A tryptophan on a strand near the N terminus marked the site, a largely aromatic surface with charged edges on a NUMOD4 motif family protein from Mycobacteroides abscessus. The binder was a 118-residue nanobody, numbered sequentially rather than by an antibody scheme. All structures and outcomes described here reflect a prediction of the interface, and none was measured in a laboratory.

Target sequence: MEEEVWRFVPGHWRYFVSSQGQVYSFRTKRILKPDVVSGRYPRVDLDGKQTVKVHHLVAAAFLGPRPEGALVLHRDDDATNNTLDNIY

Starting nanobody sequence: QVQLQESGGGLVQPGGSLRLSCIASGRTSSINIMGWFRQVPGKERTFVSGITLLEGSTYYVNSVKGRFTISRDRAKNTVYLQMNSLKPEDTAVYYCAAVAPRSGLYYWGQGTQVTVSS

Predicted structure:
Amino acid sequence: MEEEVWRFVPGHWRYFVSSQGQVYSFRTKRILKPDVVSGRYPRVDLDGKQTVKVHHLVAAAFLGPRPEGALVLHRDDDATNNTLDNIY
Amino acid sequence: QVQLQESGGGLVQPGGSLRLSCIASGRTSSINIMGWFRQVPGKERTFVSGITLLEGSTYYVNSVKGRFTISRDRAKNTVYLQMNSLKPEDTAVYYCAAVAPRSGLYYWGQGTQVTVSS
């Protein structure tokens, strides 16, 4: 029913994030493989300068700005499920 | 396997307007994102604006916000860049780009010259 939707990562024109939690780098021309450490949220590196949690990117691109300190949560408590439907 | 054809460049006075078009043809079904870059002699291509084709999400660099508007026609795999309030510093060759993220491919057009004479 729904096709995978892509949006720019706010503030980072070189990166796109999808409704299925995929992050694309325009510089390397690849979907990034998240760095997954046991018990931690998956993260990707942006521009070699910062590491960012994938679910934060999905939320920023699709759900809009959040008040400082607001959490981005997983509905099923699976930190690796970063599809838009699972993020709130 | 995708060709990009830009049009709409030209010579314009400061404060004037131009509208660039970019038509994607060929095997376009996997293209999700299109956009515009520009290049002045002796410098690298720099990003100007982009749009996602399915949802129409847009991005603009700060120097063109409020003056340039990107839009798309999904049925024709075409994007447009409406450039208003043009300044001499907007003078460049403008390149269309198209990205197919899942295929790992991206494409460039041949470029169209925009000249804003002061």

In the starting model, the nanobody's CDR1 lay over the target's Trp6, CDR2 ran along its Glu3 to Phe8 segment, and CDR3 reached its Tyr24, Phe26 and Lys29. Framework aromatics covered the target's Trp13 and Phe26. Each variant was made from, and compared with, the best design so far, termed the incumbent. All substitutions were in the nanobody.

The first variant changed asparagine 32 to serine in CDR1, where the asparagine rested on target Trp6. Computed binding went up, and the variant became the incumbent. Serine touched the same ring, so the contacts did not explain the gain.

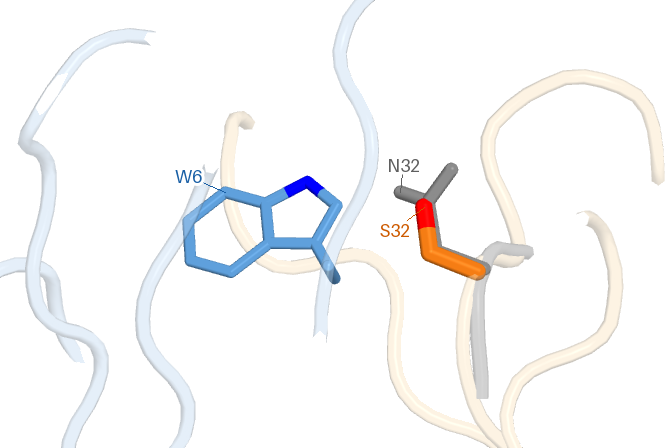
Asparagine 32 to serine beside target Trp6, with the old side chain in gray, the new one in orange and the target in blue. In every panel, a dashed line is a polar contact in that particular model; the text goes by what most predictions agree on, which may be fewer bonds.

In CDR2, threonine 52, which lay against target Trp6 and Phe8, was changed to serine. Computed binding was essentially unchanged, and the incumbent stayed. Serine gave up that packing for a hydrogen bond to the Trp6 backbone, while nanobody Ile33 and Phe47 reached target Phe8 and Val99 reached target Phe16. The gains and losses may have cancelled.

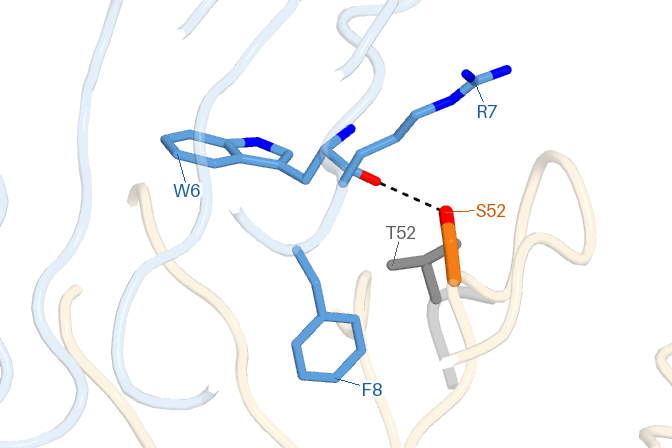
Threonine 52 to serine, with target Trp6, Arg7 and Phe8.

Changing tyrosine 106 to tryptophan replaced a CDR3 ring that leaned on target Lys29. This was predicted to impair binding and was not kept. The indole touched target Tyr24, Phe26 and Lys29 and hydrogen-bonded to Tyr24, but nanobody Val99 lost target Phe26 and Tyr59 lost target Gly11. The larger ring may have made its contacts at the expense of the fit elsewhere.

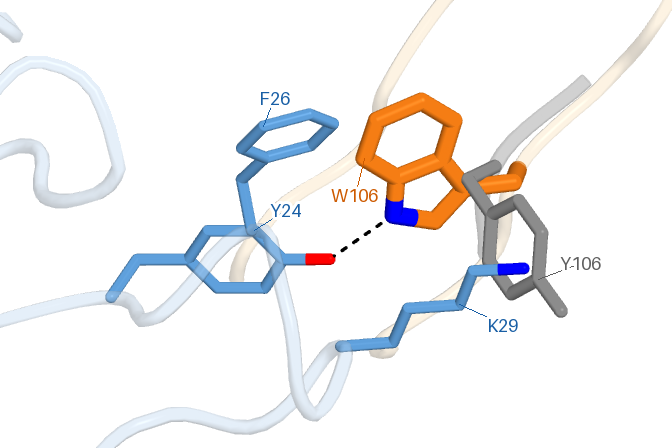
Tyrosine 106 to tryptophan, with target Tyr24, Phe26 and Lys29.

The same neighbor of target Lys29 was next changed from tyrosine 106 to aspartate. The substitution was predicted to stabilize the complex and was carried forward. Aspartate lay against target Phe26 and Lys29 and formed a salt bridge with the lysine, while nanobody Ile33 gained target Phe8. Complementary charge probably suited this edge of the site better than aromatic bulk.

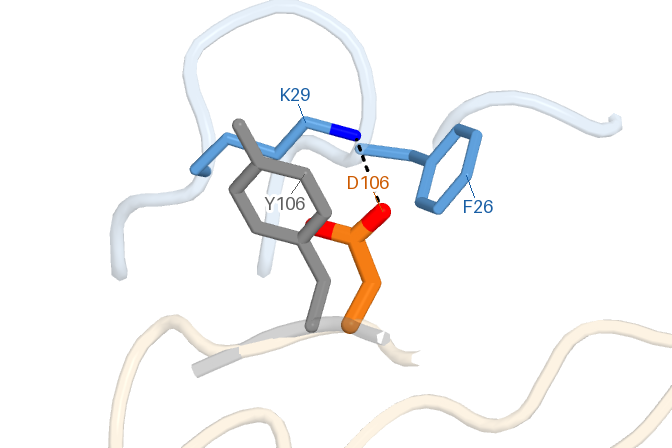
Tyrosine 106 to aspartate, with target Phe26 and Lys29.

Serine 32 to tyrosine placed a ring at the CDR1 position touching target Trp6. Computed binding held level, and serine was retained. Tyrosine also rested on Trp6, and nanobody Arg102 picked up target Ile31. The position evidently had room for a large side chain but drew no clear benefit from it.

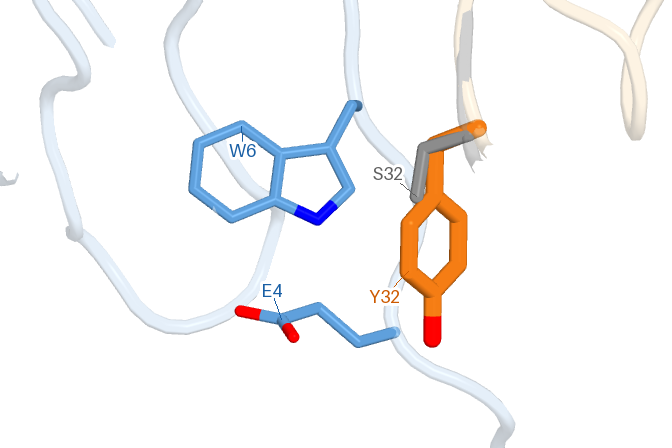
Serine 32 to tyrosine, with target Glu4 and Trp6.

Two CDR2 substitutions came together, glycine 50 to aspartate and leucine 54 to tyrosine. The glycine only grazed target Phe8, and the leucine lay on target Glu3 and Val5. Computed binding went down sharply, and the pair was discarded. No reliable binding mode emerged. A carboxylate beside the phenylalanine ring could have been costly, but the two effects could not be separated.

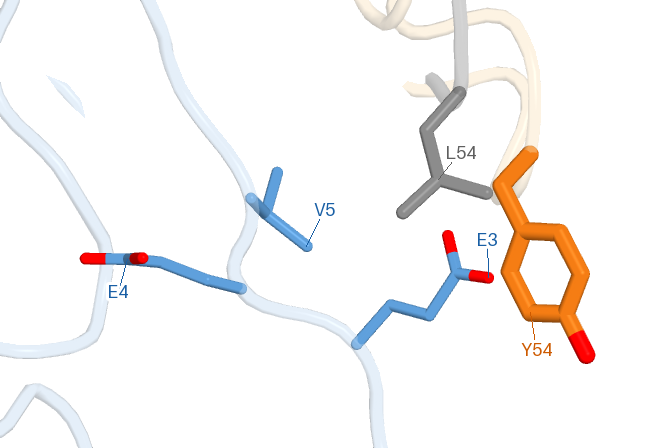
Leucine 54 to tyrosine, with target Glu3, Glu4 and Val5.

Glycine 50 to tyrosine then altered the position at the fringe of target Phe8 on its own. It was predicted to destabilize the complex severely and was rejected. The tyrosine did reach target Trp13 and Phe16, but a ring inserted where there had been no side chain probably disturbed the close approach of the two surfaces.

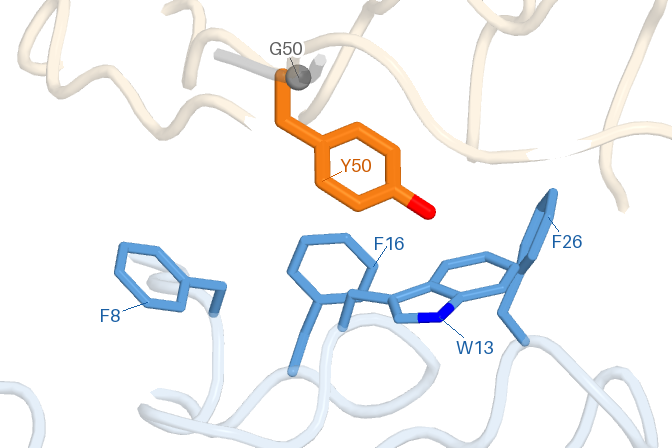
Glycine 50 to tyrosine, with target Phe8, Trp13, Phe16 and Phe26.

Another variant changed tyrosine 59 to arginine. This CDR2 tyrosine lay against target Phe8, Gly11 and Trp13 and hydrogen-bonded to the backbone of target His12. Computed binding fell steeply, so tyrosine stayed. The variant could not be placed with confidence. A flexible, charged chain was presumably a poor replacement for a ring that combined aromatic packing with a backbone hydrogen bond.

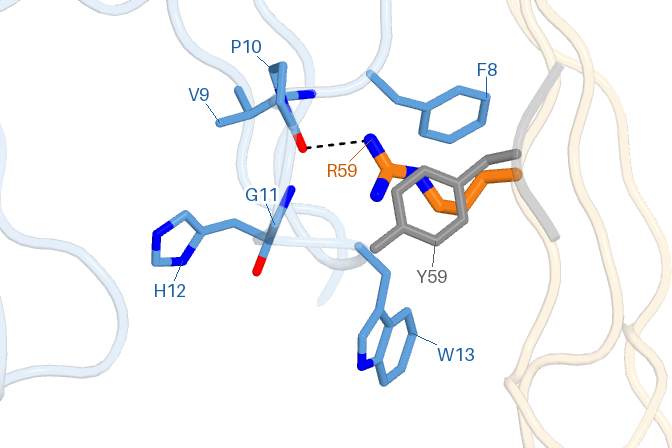
Tyrosine 59 to arginine, with the target segment from Phe8 to Trp13.

Isoleucine 33 to leucine reshaped the CDR1 side chain seated among target Trp6, Phe8 and Phe16. The predicted effect on binding was neutral, and the incumbent stood. Leucine kept both phenylalanines but lost Trp6, while nanobody Arg102 gained target Ile31. Hydrophobic character seemed to matter more here than exact branching.

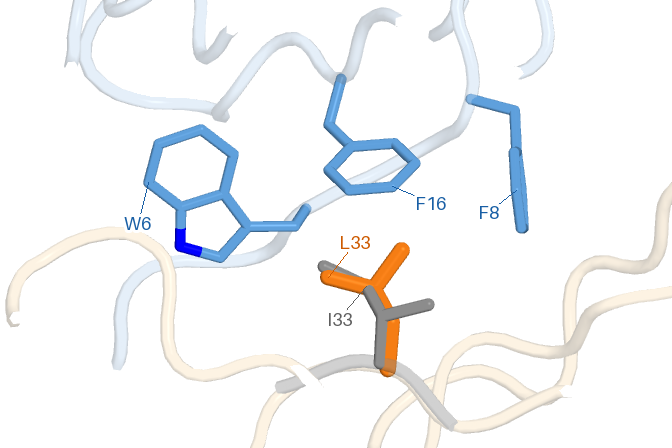
Isoleucine 33 to leucine, with target Trp6, Phe8 and Phe16.

Aspartate 106 to methionine replaced the CDR3 residue that touched target Phe26 and paired with target Lys29. It was predicted to impair binding greatly and was dropped. Methionine still touched both residues, but the salt bridge was gone, and nanobody Trp108 lost Phe26. This supported the inference that charge, more than packing, accounted for the aspartate's advantage.

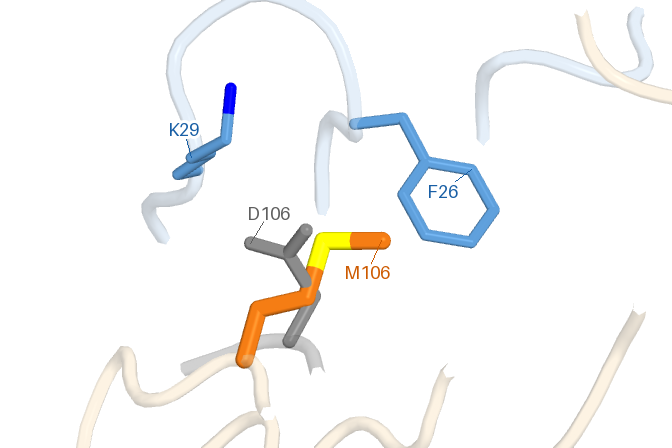
Aspartate 106 to methionine, with target Phe26 and Lys29.

Glycine 50 to aspartate, at the margin of target Phe8, was combined with aspartate 106 to glutamate, at the salt bridge to target Lys29. Computed binding went far down, and neither was kept. The model gave no dependable arrangement. The earlier losses involving position 50 made it the likelier cause, but glutamate 106 was not tested alone and could not be judged.

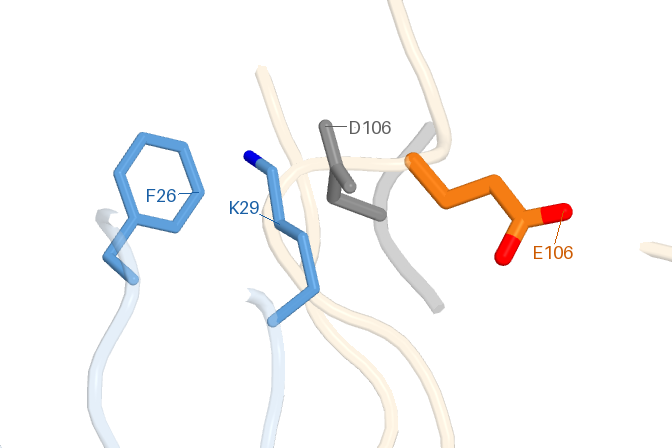
Aspartate 106 to glutamate, overlaid on the earlier design's pose, with target Phe26 and Lys29.

Threonine 52 to serine was tried again, now in an incumbent carrying Asp106, where the threonine touched target Phe8. This time it was predicted to improve binding and was adopted. Serine again hydrogen-bonded to the backbone of target Trp6. Nanobody Glu55 and Ser57 also settled against target Arg7, and Arg102 reached target Ile31. Removing a methyl group may have let CDR2 approach the strand more closely, although the earlier neutral result suggested that the benefit depended on context.

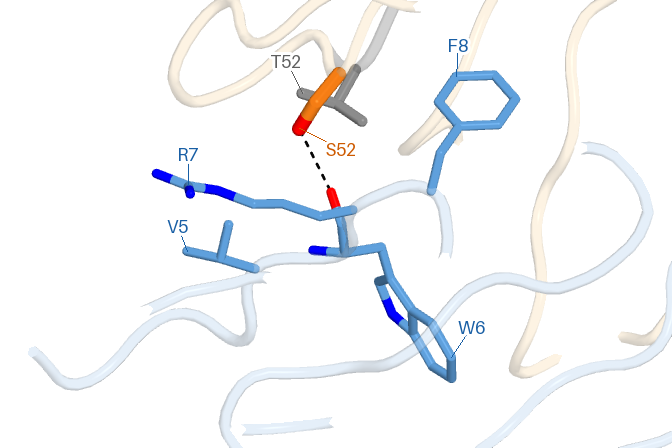
Threonine 52 to serine, with target Val5, Trp6, Arg7 and Phe8.

Glycine 50 to lysine introduced a long, basic side chain where the glycine scarcely met target Phe8. The complex was predicted to be strongly destabilized, and glycine remained. No trustworthy placement was found. Acidic, aromatic and basic replacements had now all accompanied large losses, which pointed to a lack of space more than to any one chemistry.

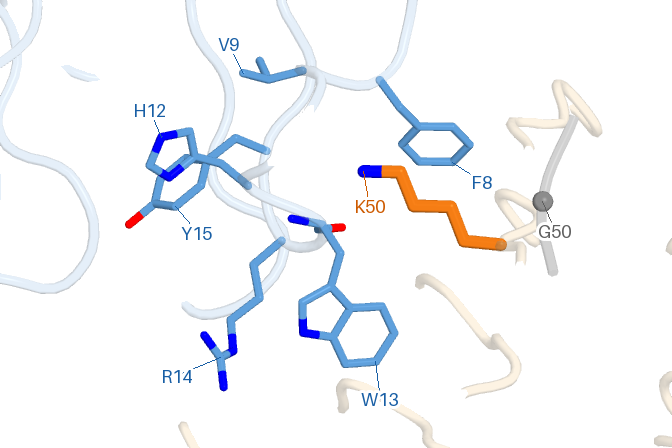
Glycine 50 to lysine, with target Phe8, Val9, His12, Trp13, Arg14 and Tyr15.

Serine 57, a CDR2 residue resting on target Arg7, was changed to arginine. Computed binding went down, and the substitution was set aside. The new arginine still touched Arg7, bringing two positive charges close together. Nanobody Leu54, Glu55 and Tyr59 lost their packing on target Val5, Arg7 and Gly11, respectively, consistent with repulsion or added bulk loosening CDR2.

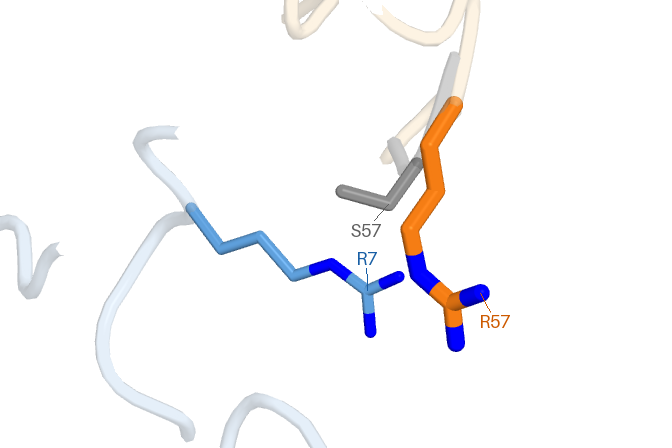
Serine 57 to arginine, with target Arg7.

Serine 52 to threonine and serine 57 to threonine each added a methyl group, one at the hydrogen bond to the target's Trp6 backbone and the other beside its Arg7. Together they were predicted to impair binding severely and were not retained. The binding mode became uncertain. Earlier incumbents had tolerated Thr52, so crowding by Thr57 or by the pair was plausible, though neither was isolated in this background.

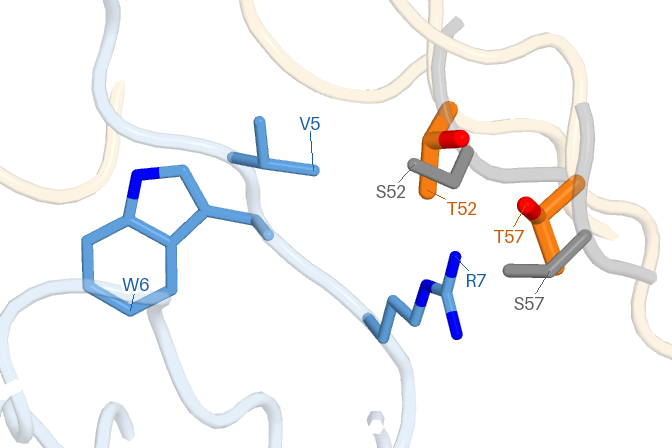
Serine 52 to threonine and serine 57 to threonine, with target Val5, Trp6 and Arg7.

In CDR3, arginine 102 to histidine replaced a residue that formed a salt bridge with target Glu4 and lay on target Trp6 and Ile31. Computed binding stayed about the same, and arginine was kept. Histidine touched all of these residues and hydrogen-bonded to Glu4, suggesting that a polar partner could serve without a full positive charge.

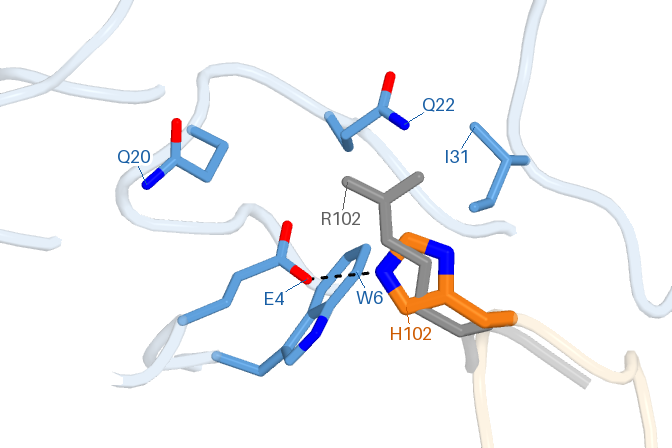
Arginine 102 to histidine, with target Glu4, Trp6, Gln20, Gln22 and Ile31.

Isoleucine 33 to glutamate was paired with arginine 102 to tryptophan. The isoleucine sat among target Trp6, Phe8 and Phe16, and the arginine bridged to target Glu4 while touching Trp6 and Ile31. Computed binding dropped a long way, and the incumbent held. No convincing complex was modelled. Burying a charge among aromatic rings and removing the partner of Glu4 could each have contributed.

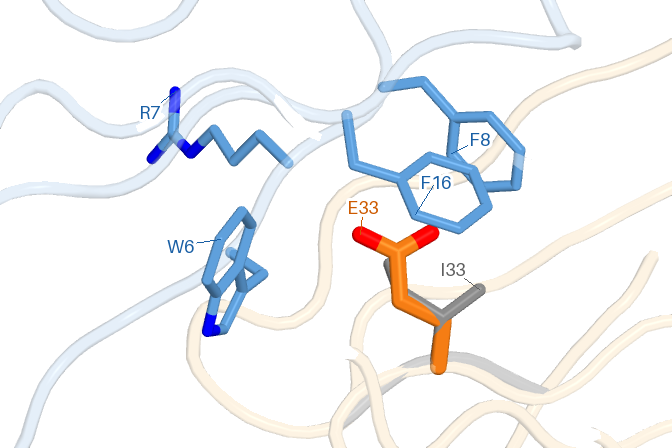
Isoleucine 33 to glutamate, overlaid on the earlier design's pose, with target Trp6, Arg7, Phe8 and Phe16.

Leucine 53 to isoleucine and glutamate 55 to aspartate were made together in CDR2. The leucine had no consistent target contact, whereas the glutamate lay on target Val5 and Arg7 and formed a salt bridge with the latter. The pair was predicted to stabilize the complex and was carried forward. Ile53 likewise made no lasting contact, and Asp55 kept Val5 and the salt bridge. Nanobody Ile33 gained target Arg7, while Tyr59 gained target Pro10 and a hydrogen bond to the Gly11 backbone. A shorter acid or an altered loop shape may have improved the seating, but neither substitution could be credited alone.

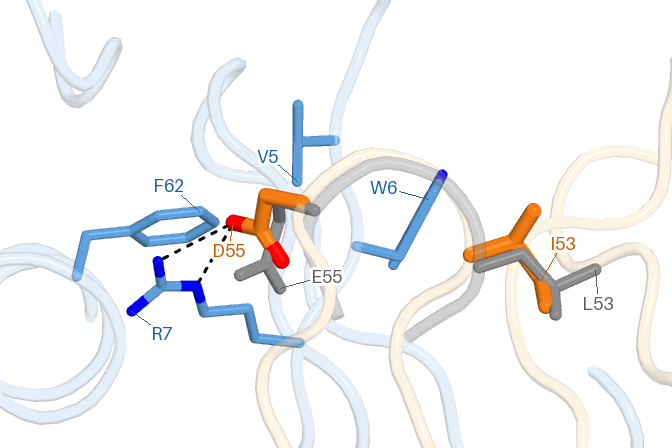
Glutamate 55 to aspartate and leucine 53 to isoleucine, with target Val5, Trp6, Arg7 and Phe62.

That variant was the best overall, differing from the start by Ser32, Ser52, Ile53, Asp55 and Asp106. Its computed binding was far above that of the starting design, and its interface was predicted with moderate confidence.

Final nanobody sequence: QVQLQESGGGLVQPGGSLRLSCIASGRTSSISIMGWFRQVPGKERTFVSGISILDGSTYYVNSVKGRFTISRDRAKNTVYLQMNSLKPEDTAVYYCAAVAPRSGLDYWGQGTQVTVSS

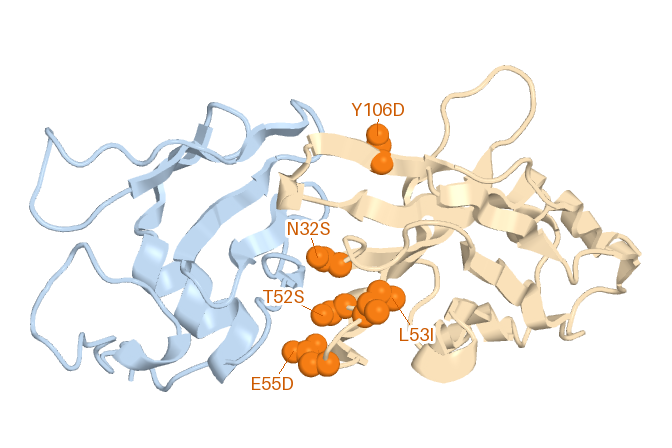
The whole final complex, with the target in pale blue, the nanobody in pale orange and the side chains that differ from the start as orange spheres.

Overall, the predictions favored a close-fitting hydrophobic center flanked by complementary charges. The target's Trp6, Phe8 and Phe16 suited an aliphatic residue at nanobody position 33, and its Phe8 to Trp13 segment suited the ring and hydroxyl of Tyr59. Nanobody Phe37, Phe47, Val99, Pro101 and Trp108 completed the cover of the aromatic surface, but were never varied. At the edges, the preferred partners were Asp106 for target Lys29, an acid at 55 for target Arg7, and arginine or histidine at 102 for target Glu4. Small residues were favored along CDR2, with glycine at 50 and serine at 52 and 57, while position 32 accepted serine or tyrosine.

The predictions argued against bulk or charge at 50, arginine at 59, a positive charge facing target Arg7, and large uncharged residues at 106. An acid at 33 and threonine at 57 were suspect only from paired substitutions. Additional contacts at the substituted position did not by themselves raise computed binding.